The target is 2-phospho-L-lactate guanylyltransferase from Actinomycetes, possibly just one domain of it: MQATAYTYDPSDHSGSVLLDDGTPVPFDGAAFLAGGLRLLRPGQRVRIETEGEAAGLRVTLVTLQTF

The starting design is an 85-residue minibinder: SLAALARIAELKLERAEAGDEIVAILQTKEVAAKRKHGGDVEAEEPEDDPAWDKEYEASIKGPMEKFERRLARIKRELAEAEAAA

This is the structural model for those sequences.
Amino acid sequence: MQATAYTYDPSDHSGSVLLDDGTPVPFDGAAFLAGGLRLLRPGQRVRIETEGEAAGLRVTLVTLQTF
Amino acid sequence: SLAALARIAELKLERAEAGDEIVAILQTKEVAAKRKHGGDVEAEEPEDDPAWDKEYEASIKGPMEKFERRLARIKRELAEAEAAA
């Protein structure tokens, strides 16, 4: 699914994204590195993979949306 | 209880609207920042100027702070409406 990068901490590669409904969802360094990224800027379009629903929603992969 | 459920739906809609707004602002400012450096929007510019990154972050700080305050209010009111449900 698509989301927008919101925060990013380069020291441990954690951060958060905003879903289309404005919900912030955190991600950890494992999800970030799994997508092959090196850095992230707020406002970048990202593709995420998630598990769970509602309050249990987790980000399992973050990668840049290309094209 | 129907009133509390209606309030929850209204707050979720407002959250989505706020999210759309901040996303549009961030995407617009990112594109504008890339163009200001004379680069192709598709090209990654070298990171030769940390002051450029600081200018971009400063340009989004105000809108992000406004969004965070709006989101904090919505979260507080959602908690109240859910407790009343």
């Amino acid at each position: 699914m698509q989301a927008t990068a919101y925060t990013y901490d380069p020291s441990d590669h954690s951060g958060s994204v905003l879903l289309d409904d404005g919900t912030p969802v955190p991600f950890d360094g494992a999800a970030f590195l799994a997508g092959g990224l090196r850095l992230l800027r707020p406002g970048q379009r990202v593709r995420i993979e998630t598990e769970g629903e509602a309050a249990g929603l987790r980000v399992t992969l973050v990668t840049l949306q290309t094209f | 209880s129907l009133a509390a459920l209606a309030r929850i739906a209204e707050l979720k809609l407002e959250r989505a609207e706020a999210g759309d707004e901040i996303v549009a602002i961030l995407q617009t400012k990112e594109v504008a920042a890339k163009r200001k450096h004379g680069g192709d929007v598709e090209a990654e510019e070298p990171e030769d100027d940390p002051a450029w990154d600081k200018e971009y972050e400063a340009s989004i700080k105000g809108p992000m702070e406004k969004f965070e305050r709006r989101l904090a209010r919505i979260k507080r009111e959602l908690a109240e409406a859910e407790a009343a449900a």

The site spans several strands and loops of the target. Tyr6, Leu18 and Pro24 offer nonpolar surface, Asp20 and Asp21 form an acidic loop, and the stretch from Arg38 to Arg45 presents positive charges and exposed backbone. The binder meets this site with two helices joined by a loop.

Every structure and binding verdict here comes from computation, with no experimental measurement behind it. Each mutant is built on and compared with the reference, the best design up to that point. All substitutions are in the binder.

What does Arg15Thr do in the first helix?

Result: Predicted binding is essentially unchanged, and the starting design remains the reference. Arginine only grazes target Asp21, Gly22 and Thr23, and threonine still brushes the first two. In this design, the long side chain seems to have little to lose.

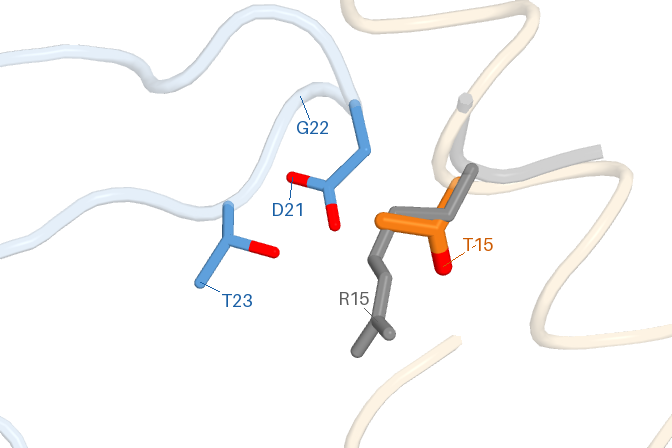
Arg15Thr beside target Asp21, Gly22 and Thr23, with the old side chain in gray, the new one in orange and target residues in blue. Throughout, dashed lines are the polar contacts of just the one model drawn; the text goes by what most predictions agree on, which may be fewer bonds.

How does Glu30Met/Glu68Phe fare, with a nonpolar residue replacing an acid on each helix?

Result: The calculation disfavors it. In the reference, binder Glu30 rests against target Gln44, and binder Glu68 hydrogen-bonds to target Tyr6. Phenylalanine cannot make that bond, a plausible cost, but the mutant has no reliable placement on the target and neither substitution can be singled out.

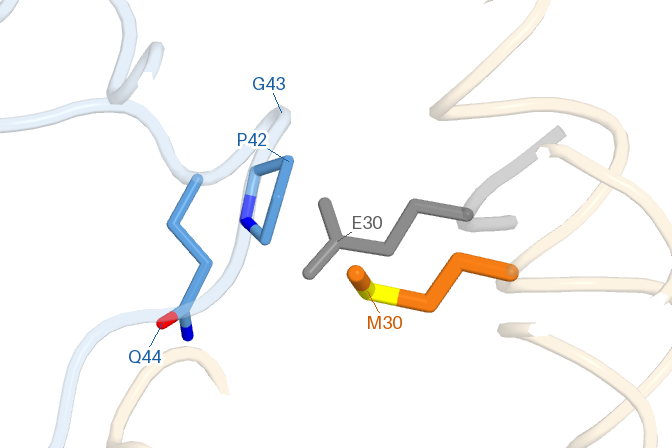
Glu30Met with target Pro42, Gly43 and Gln44.

What about Gln27Glu/Glu30Thr, about a turn apart on the first helix?

Result: This mutant is predicted to bind more weakly. It puts a charge where binder Gln27 lightly touches target Thr4, Gly43 and Arg45, and shortens the side chain lying against target Gln44. Its docking is too uncertain to show which change matters.

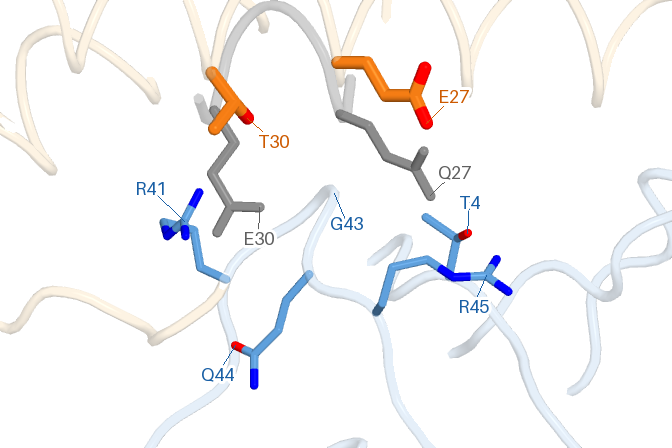
Gln27Glu/Glu30Thr with target Thr4, Arg41, Gly43, Gln44 and Arg45.

What follows from Asp20Asn/Leu26Lys, also in the first helix?

Result: The modelled interface deteriorates sharply. Binder Asp20 makes only glancing contact with the target's own Asp20, whereas binder Leu26 sits against target Gly43. Forcing a charge into that close fit could be expensive, although this is an inference from a double mutant with no dependable structure of the complex.

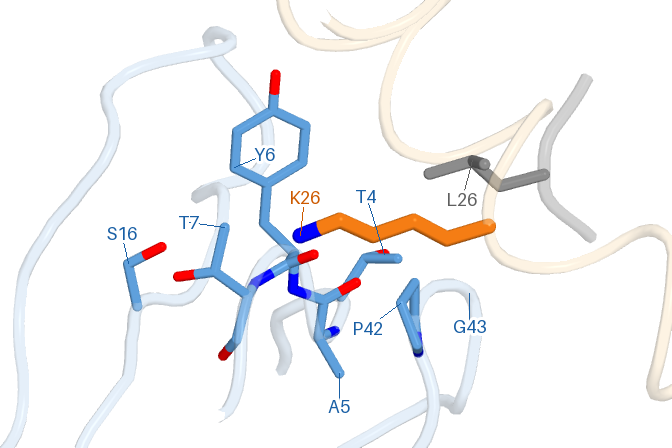
Leu26Lys, overlaid on the reference pose, with target residues including Thr4, Tyr6, Pro42 and Gly43.

Where does Val23Phe/Ile60Val rank?

Result: Weaker binding is predicted. Binder Val23, on the first helix, lies against target Thr4, and binder Ile60, on the second, against target Pro42. A bulky ring might crowd the first contact and a shorter side chain might loosen the second, but the mutant's position is too uncertain to tell.

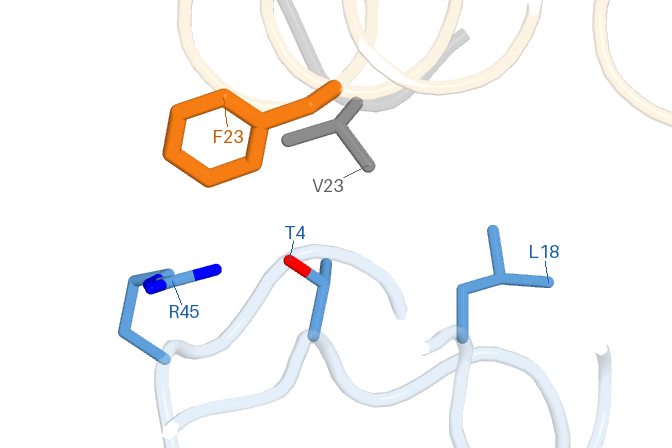
Val23Phe with target Thr4, Leu18 and Arg45.

How does Glu30Leu behave?

Result: It is predicted to bind far more tightly and becomes the reference. Leucine keeps the contact with target Gln44 and adds one with target Arg41, whose hydrocarbon stem can accommodate a nonpolar neighbor. Elsewhere on the first helix, binder Gln27 gains a hydrogen bond to the backbone of target Gly43, and binder Arg15 now forms a salt bridge with target Asp21 and a hydrogen bond to its backbone.

Leucine appears to seat the whole helix better. Methionine and threonine at this position each came with a second substitution, so their own merits remain unknown.

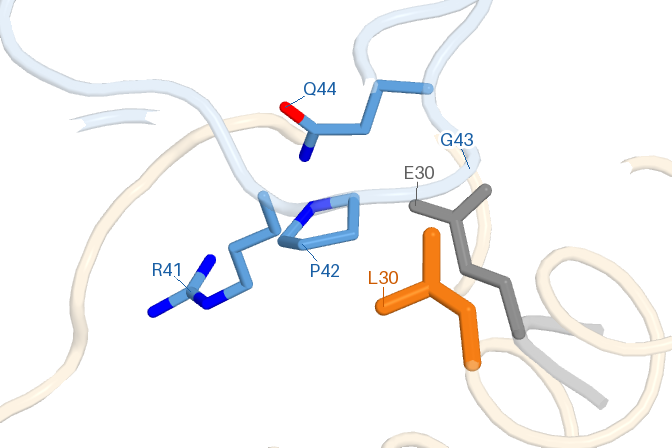
Glu30Leu with target Arg41, Pro42, Gly43 and Gln44.

What does Arg15Gly do in this background?

Result: The calculation strongly disfavors it. Glycine has no side chain to pair with target Asp21 or lean on target Gly22, and no trustworthy placement emerges. The contrast with threonine has two possible causes: arginine is more engaged in this reference, and glycine tends to destabilize helices.

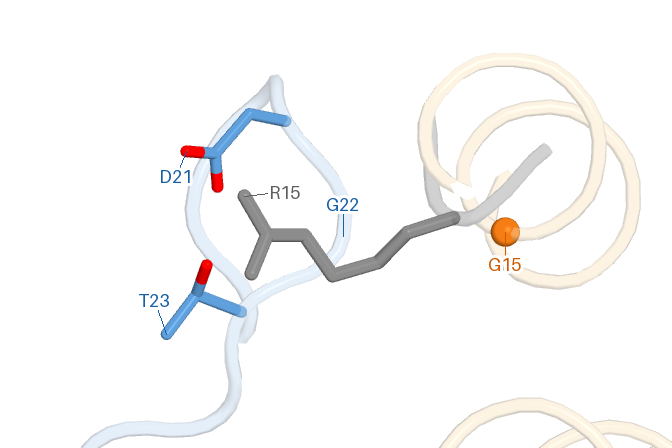
Arg15Gly, overlaid on the reference pose, with target Asp21, Gly22 and Thr23.

What happens with Trp52Phe in the second helix?

Result: The modelled interface improves, and Phe52 joins Leu30 in the reference. Both rings rest against target Arg41, while binder Leu30 loses its contact with target Gln44. The smaller ring may fit beside the arginine more comfortably, but the contacts alone do not explain the gain.

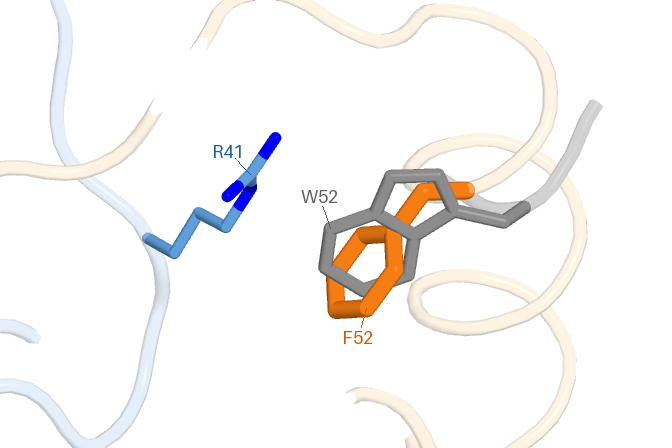
Trp52Phe beside target Arg41.

And Phe52Val, at the same position?

Result: Predicted binding is much weaker, so phenylalanine stays. Valine hardly reaches target Arg41, binder Lys34 brings a like charge close to that arginine, and binder Leu26 loses contact with target Tyr6. An aromatic face suits arginine's flat, positively charged end, and a short branched side chain probably cannot stand in for it.

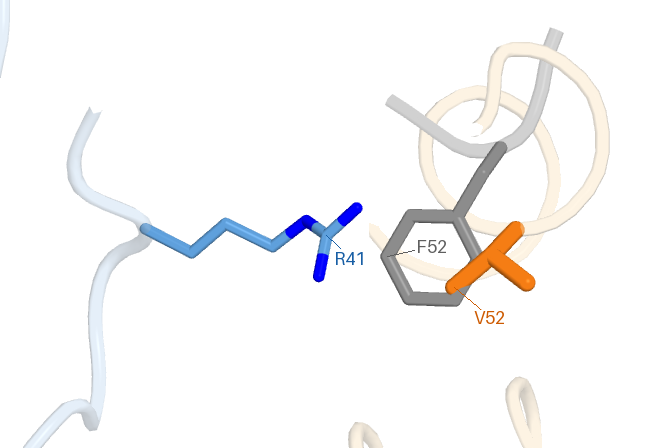
Phe52Val beside target Arg41.

What is the effect of Asp48Gln in the connecting loop?

Result: The calculation rates it about level with the reference, which is kept. Glutamine gives up a salt bridge with target Arg38 but still lies against target Leu39. That charge pair seems to add little, as is common when water competes for both partners.

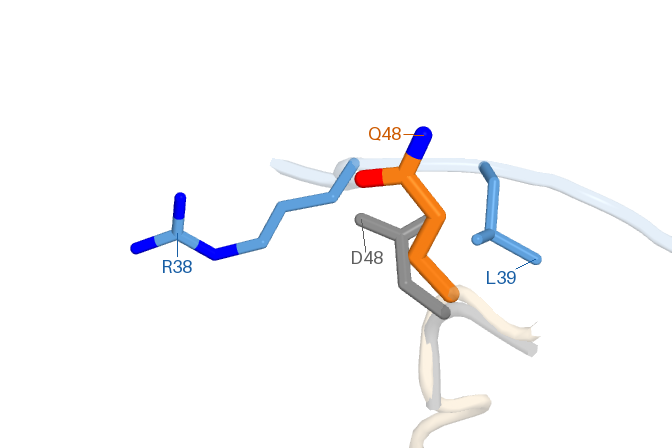
Asp48Gln with target Arg38 and Leu39.

How does Asp53Tyr compare, early in the second helix?

Result: Expected binding hardly shifts, and Asp53 is retained. Tyrosine trades a salt bridge with target Arg41 for packing against the same residue, and binder Glu44 picks up contact with target Leu64. The gains may roughly offset the loss.

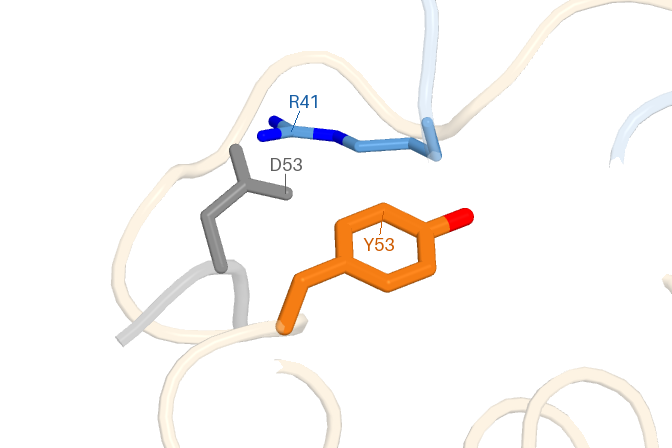
Asp53Tyr beside target Arg41.

What comes of Glu44Asp/Asp49Asn, both in the loop?

Result: The modelled interface is about as good as before, and the reference stands. Either acid at binder position 44 only skims target Gln44 and Leu64, with aspartate also brushing target Phe67. Binder position 49 stays at the fringe of target Arg41. Such conservative changes at faint contacts probably have little to alter.

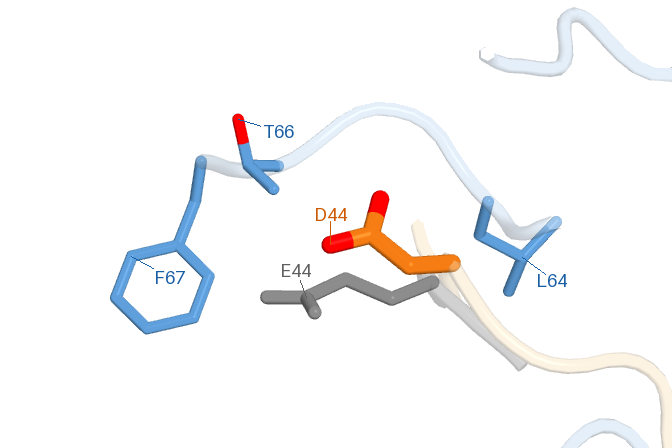
Glu44Asp with target Leu64, Thr66 and Phe67.

How does Ala16Lys/Gly39Glu fare, adding one charge to the first helix and another to the loop?

Result: The pair is favored by the calculation, and both substitutions enter the reference. Binder Lys16 keeps alanine's packing and backbone-to-backbone hydrogen bond with target Asp21, and adds a bond to the backbone of target Asp20. Binder Glu39 forms a salt bridge with target Arg41, where glycine had no lasting contact. Binder Glu44 also settles against target Leu64 and Gln65, bonding to the latter's backbone.

Each new charge complements its patch of the target, but neither is tested alone, so the credit cannot be divided.

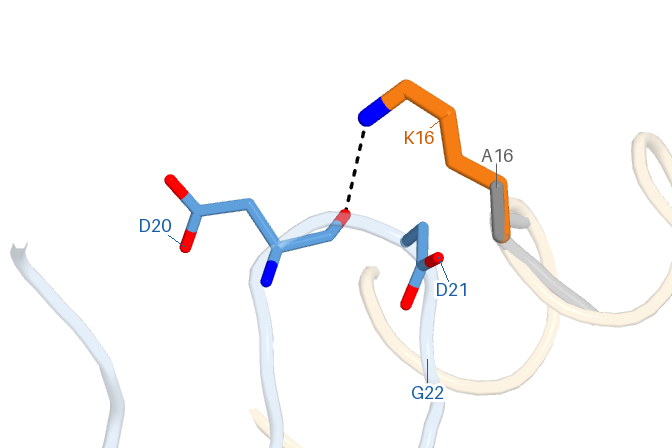
Ala16Lys with target Asp20, Asp21 and Gly22.

What about Pro46Trp/Leu71Ala, in the loop and the second helix?

Result: This mutant is predicted to bind more weakly. Binder Pro46 nestles among target Leu39, Arg41 and Gln44, whereas tryptophan keeps only Arg41. Alanine gives up leucine's contact with target Pro24, and binder Glu44 loses its bonds to the backbone of target Gln65 and Thr66. A disturbed loop, the missing nonpolar contact or both could be responsible.

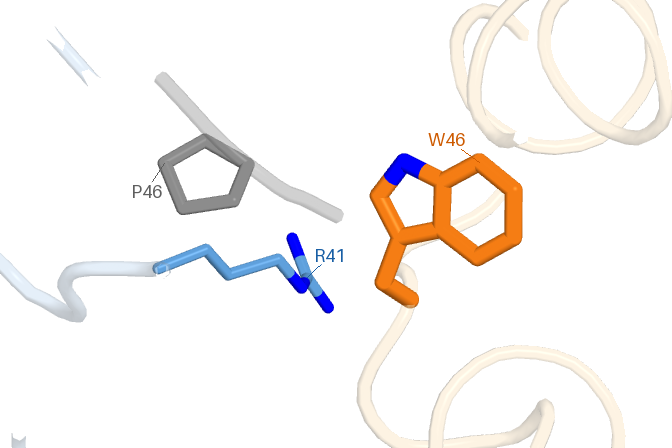
Pro46Trp beside target Arg41, with the reference binder overlaid on the mutant's pose.

What does Glu44Val/Phe67Lys do?

Result: The modelled interface deteriorates. In the loop, valine keeps a backbone hydrogen bond to target Gln44 and contact with target Leu64, but lacks glutamate's bonds to target Gln65 and Thr66. On the second helix, lysine makes no stable contact where phenylalanine covered target Tyr6 and Leu18.

Binder Met64 and Glu68 also lose their hydrogen bonds to target Tyr6, and binder Lys75 leaves target Pro24. New contacts from binder Arg15 and Ile22 apparently do not compensate. A charge seems ill suited to this nonpolar patch, though the loop substitution may contribute too.

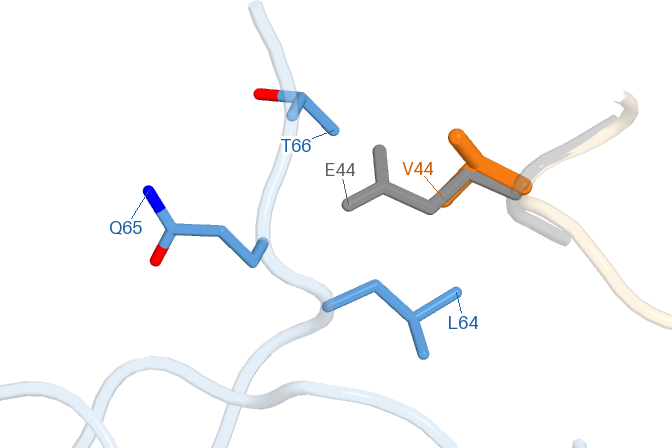
Glu44Val with target Leu64, Gln65 and Thr66.

Where does Met64Lys, in the second helix, rank?

Result: It is a near tie in predicted binding, so Met64 stays. Lysine preserves methionine's contacts with target Tyr6, adds a hydrogen bond to that residue's backbone and reaches target Pro42. Its long hydrocarbon stem probably mimics methionine. Meanwhile binder Glu44 loses its bonds to the backbone of target Gln65 and Thr66, which may cancel any gain.

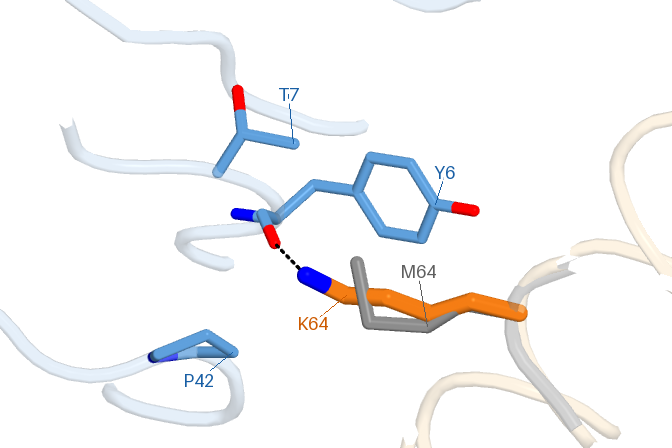
Met64Lys with target Tyr6, Thr7 and Pro42.

What follows from Asp48Trp/Phe52Trp?

Result: The calculation disfavors the pair. Binder Trp48 keeps contact with target Leu39 and adds target Pro10, and binder Trp52 still meets target Arg41. However, binder Glu44 lets go of target Gln65, and binder Glu45 of target Leu64. Tryptophan has already ranked below phenylalanine at position 52, so that reversal could account for the decline without Trp48 being harmful.

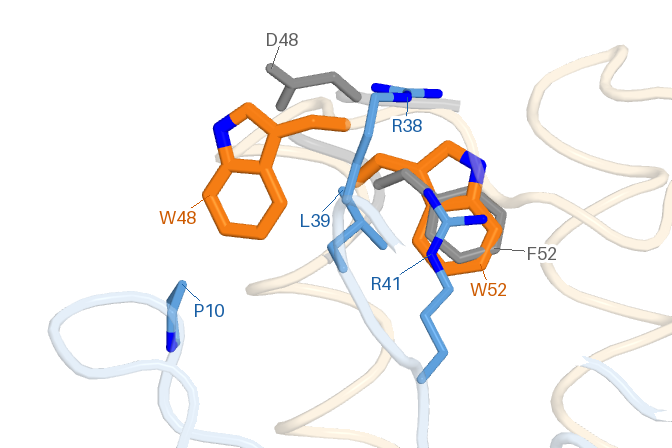
Asp48Trp/Phe52Trp with target Pro10, Arg38, Leu39 and Arg41.

How does Glu47Leu behave in the loop?

Result: No real change in binding is predicted, and the reference is kept. Both residues hydrogen-bond to target Arg41 through their own backbone, which likely explains why the side chain matters so little.

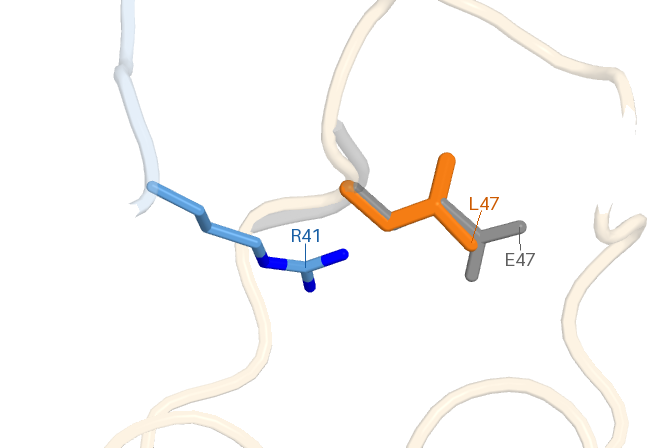
Glu47Leu beside target Arg41.

What is the effect of Lys12Leu in the first helix?

Result: The calculation has no clear preference, so Lys12 stays. Lysine only grazes target Asp21, and leucine makes no persistent contact, suggesting a position at the edge of the interface. Binder Lys75 also loses its contact with target Pro24, at no evident cost.

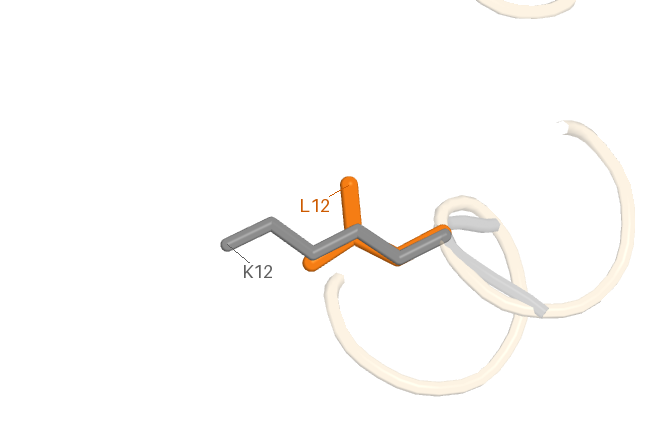
Lys12Leu, with no target residue near enough to be drawn.

The best design of the series is Ala16Lys/Glu30Leu/Gly39Glu/Trp52Phe. Its interface is modelled with confidence, and it is predicted to bind far more tightly than the starting design.

Its sequence is: SLAALARIAELKLERKEAGDEIVAILQTKLVAAKRKHGEDVEAEEPEDDPAFDKEYEASIKGPMEKFERRLARIKRELAEAEAAA

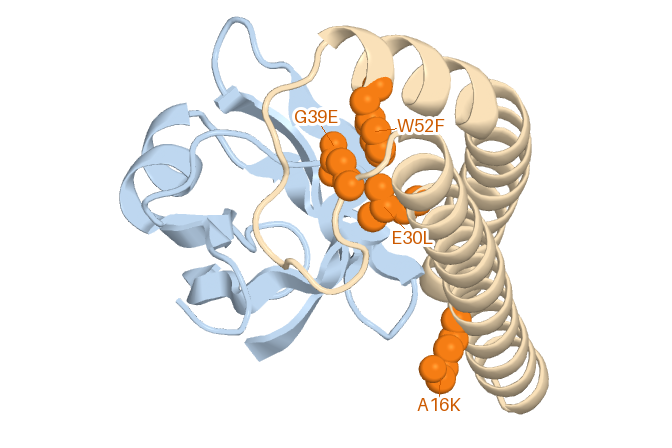
The whole final complex, with the target in pale blue, the binder in pale orange and the side chains that differ from the start as orange spheres.

The predictions favor a binder that surrounds target Arg41 with both nonpolar and acidic partners. The clearest preferences are leucine over glutamate at binder position 30 and a ring at position 52, where phenylalanine beats tryptophan and valine falls far behind. Binder Glu39 and Asp53 supply salt bridges, although tyrosine serves about as well at 53. Nearby, binder Pro46 fits against the same arginine, Tyr56 and Ile60 cover target Pro42, and binder Leu26 and Gln27 meet target Gly43.

At the target's acidic Asp20 and Asp21, the favored design places long basic side chains, binder Arg15 and Lys16, which also bond to the target's backbone. Over target Tyr6, Leu18 and Pro24, it keeps binder Phe67 and Leu71 nonpolar, with a long side chain at 64 and a hydrogen-bonding glutamate at 68. Support for positions 16, 26, 27, 39, 46, 60, 67, 68 and 71 comes from double mutants and is correspondingly less certain.

The calculations argue most directly against glycine at binder position 15 and valine at 52, and more tentatively against lysine at 26 or 67 and bulky rings at 23 or 46. They are largely indifferent to the single substitutions tried at 12, 47 and 48, where contact is peripheral or made through the backbone.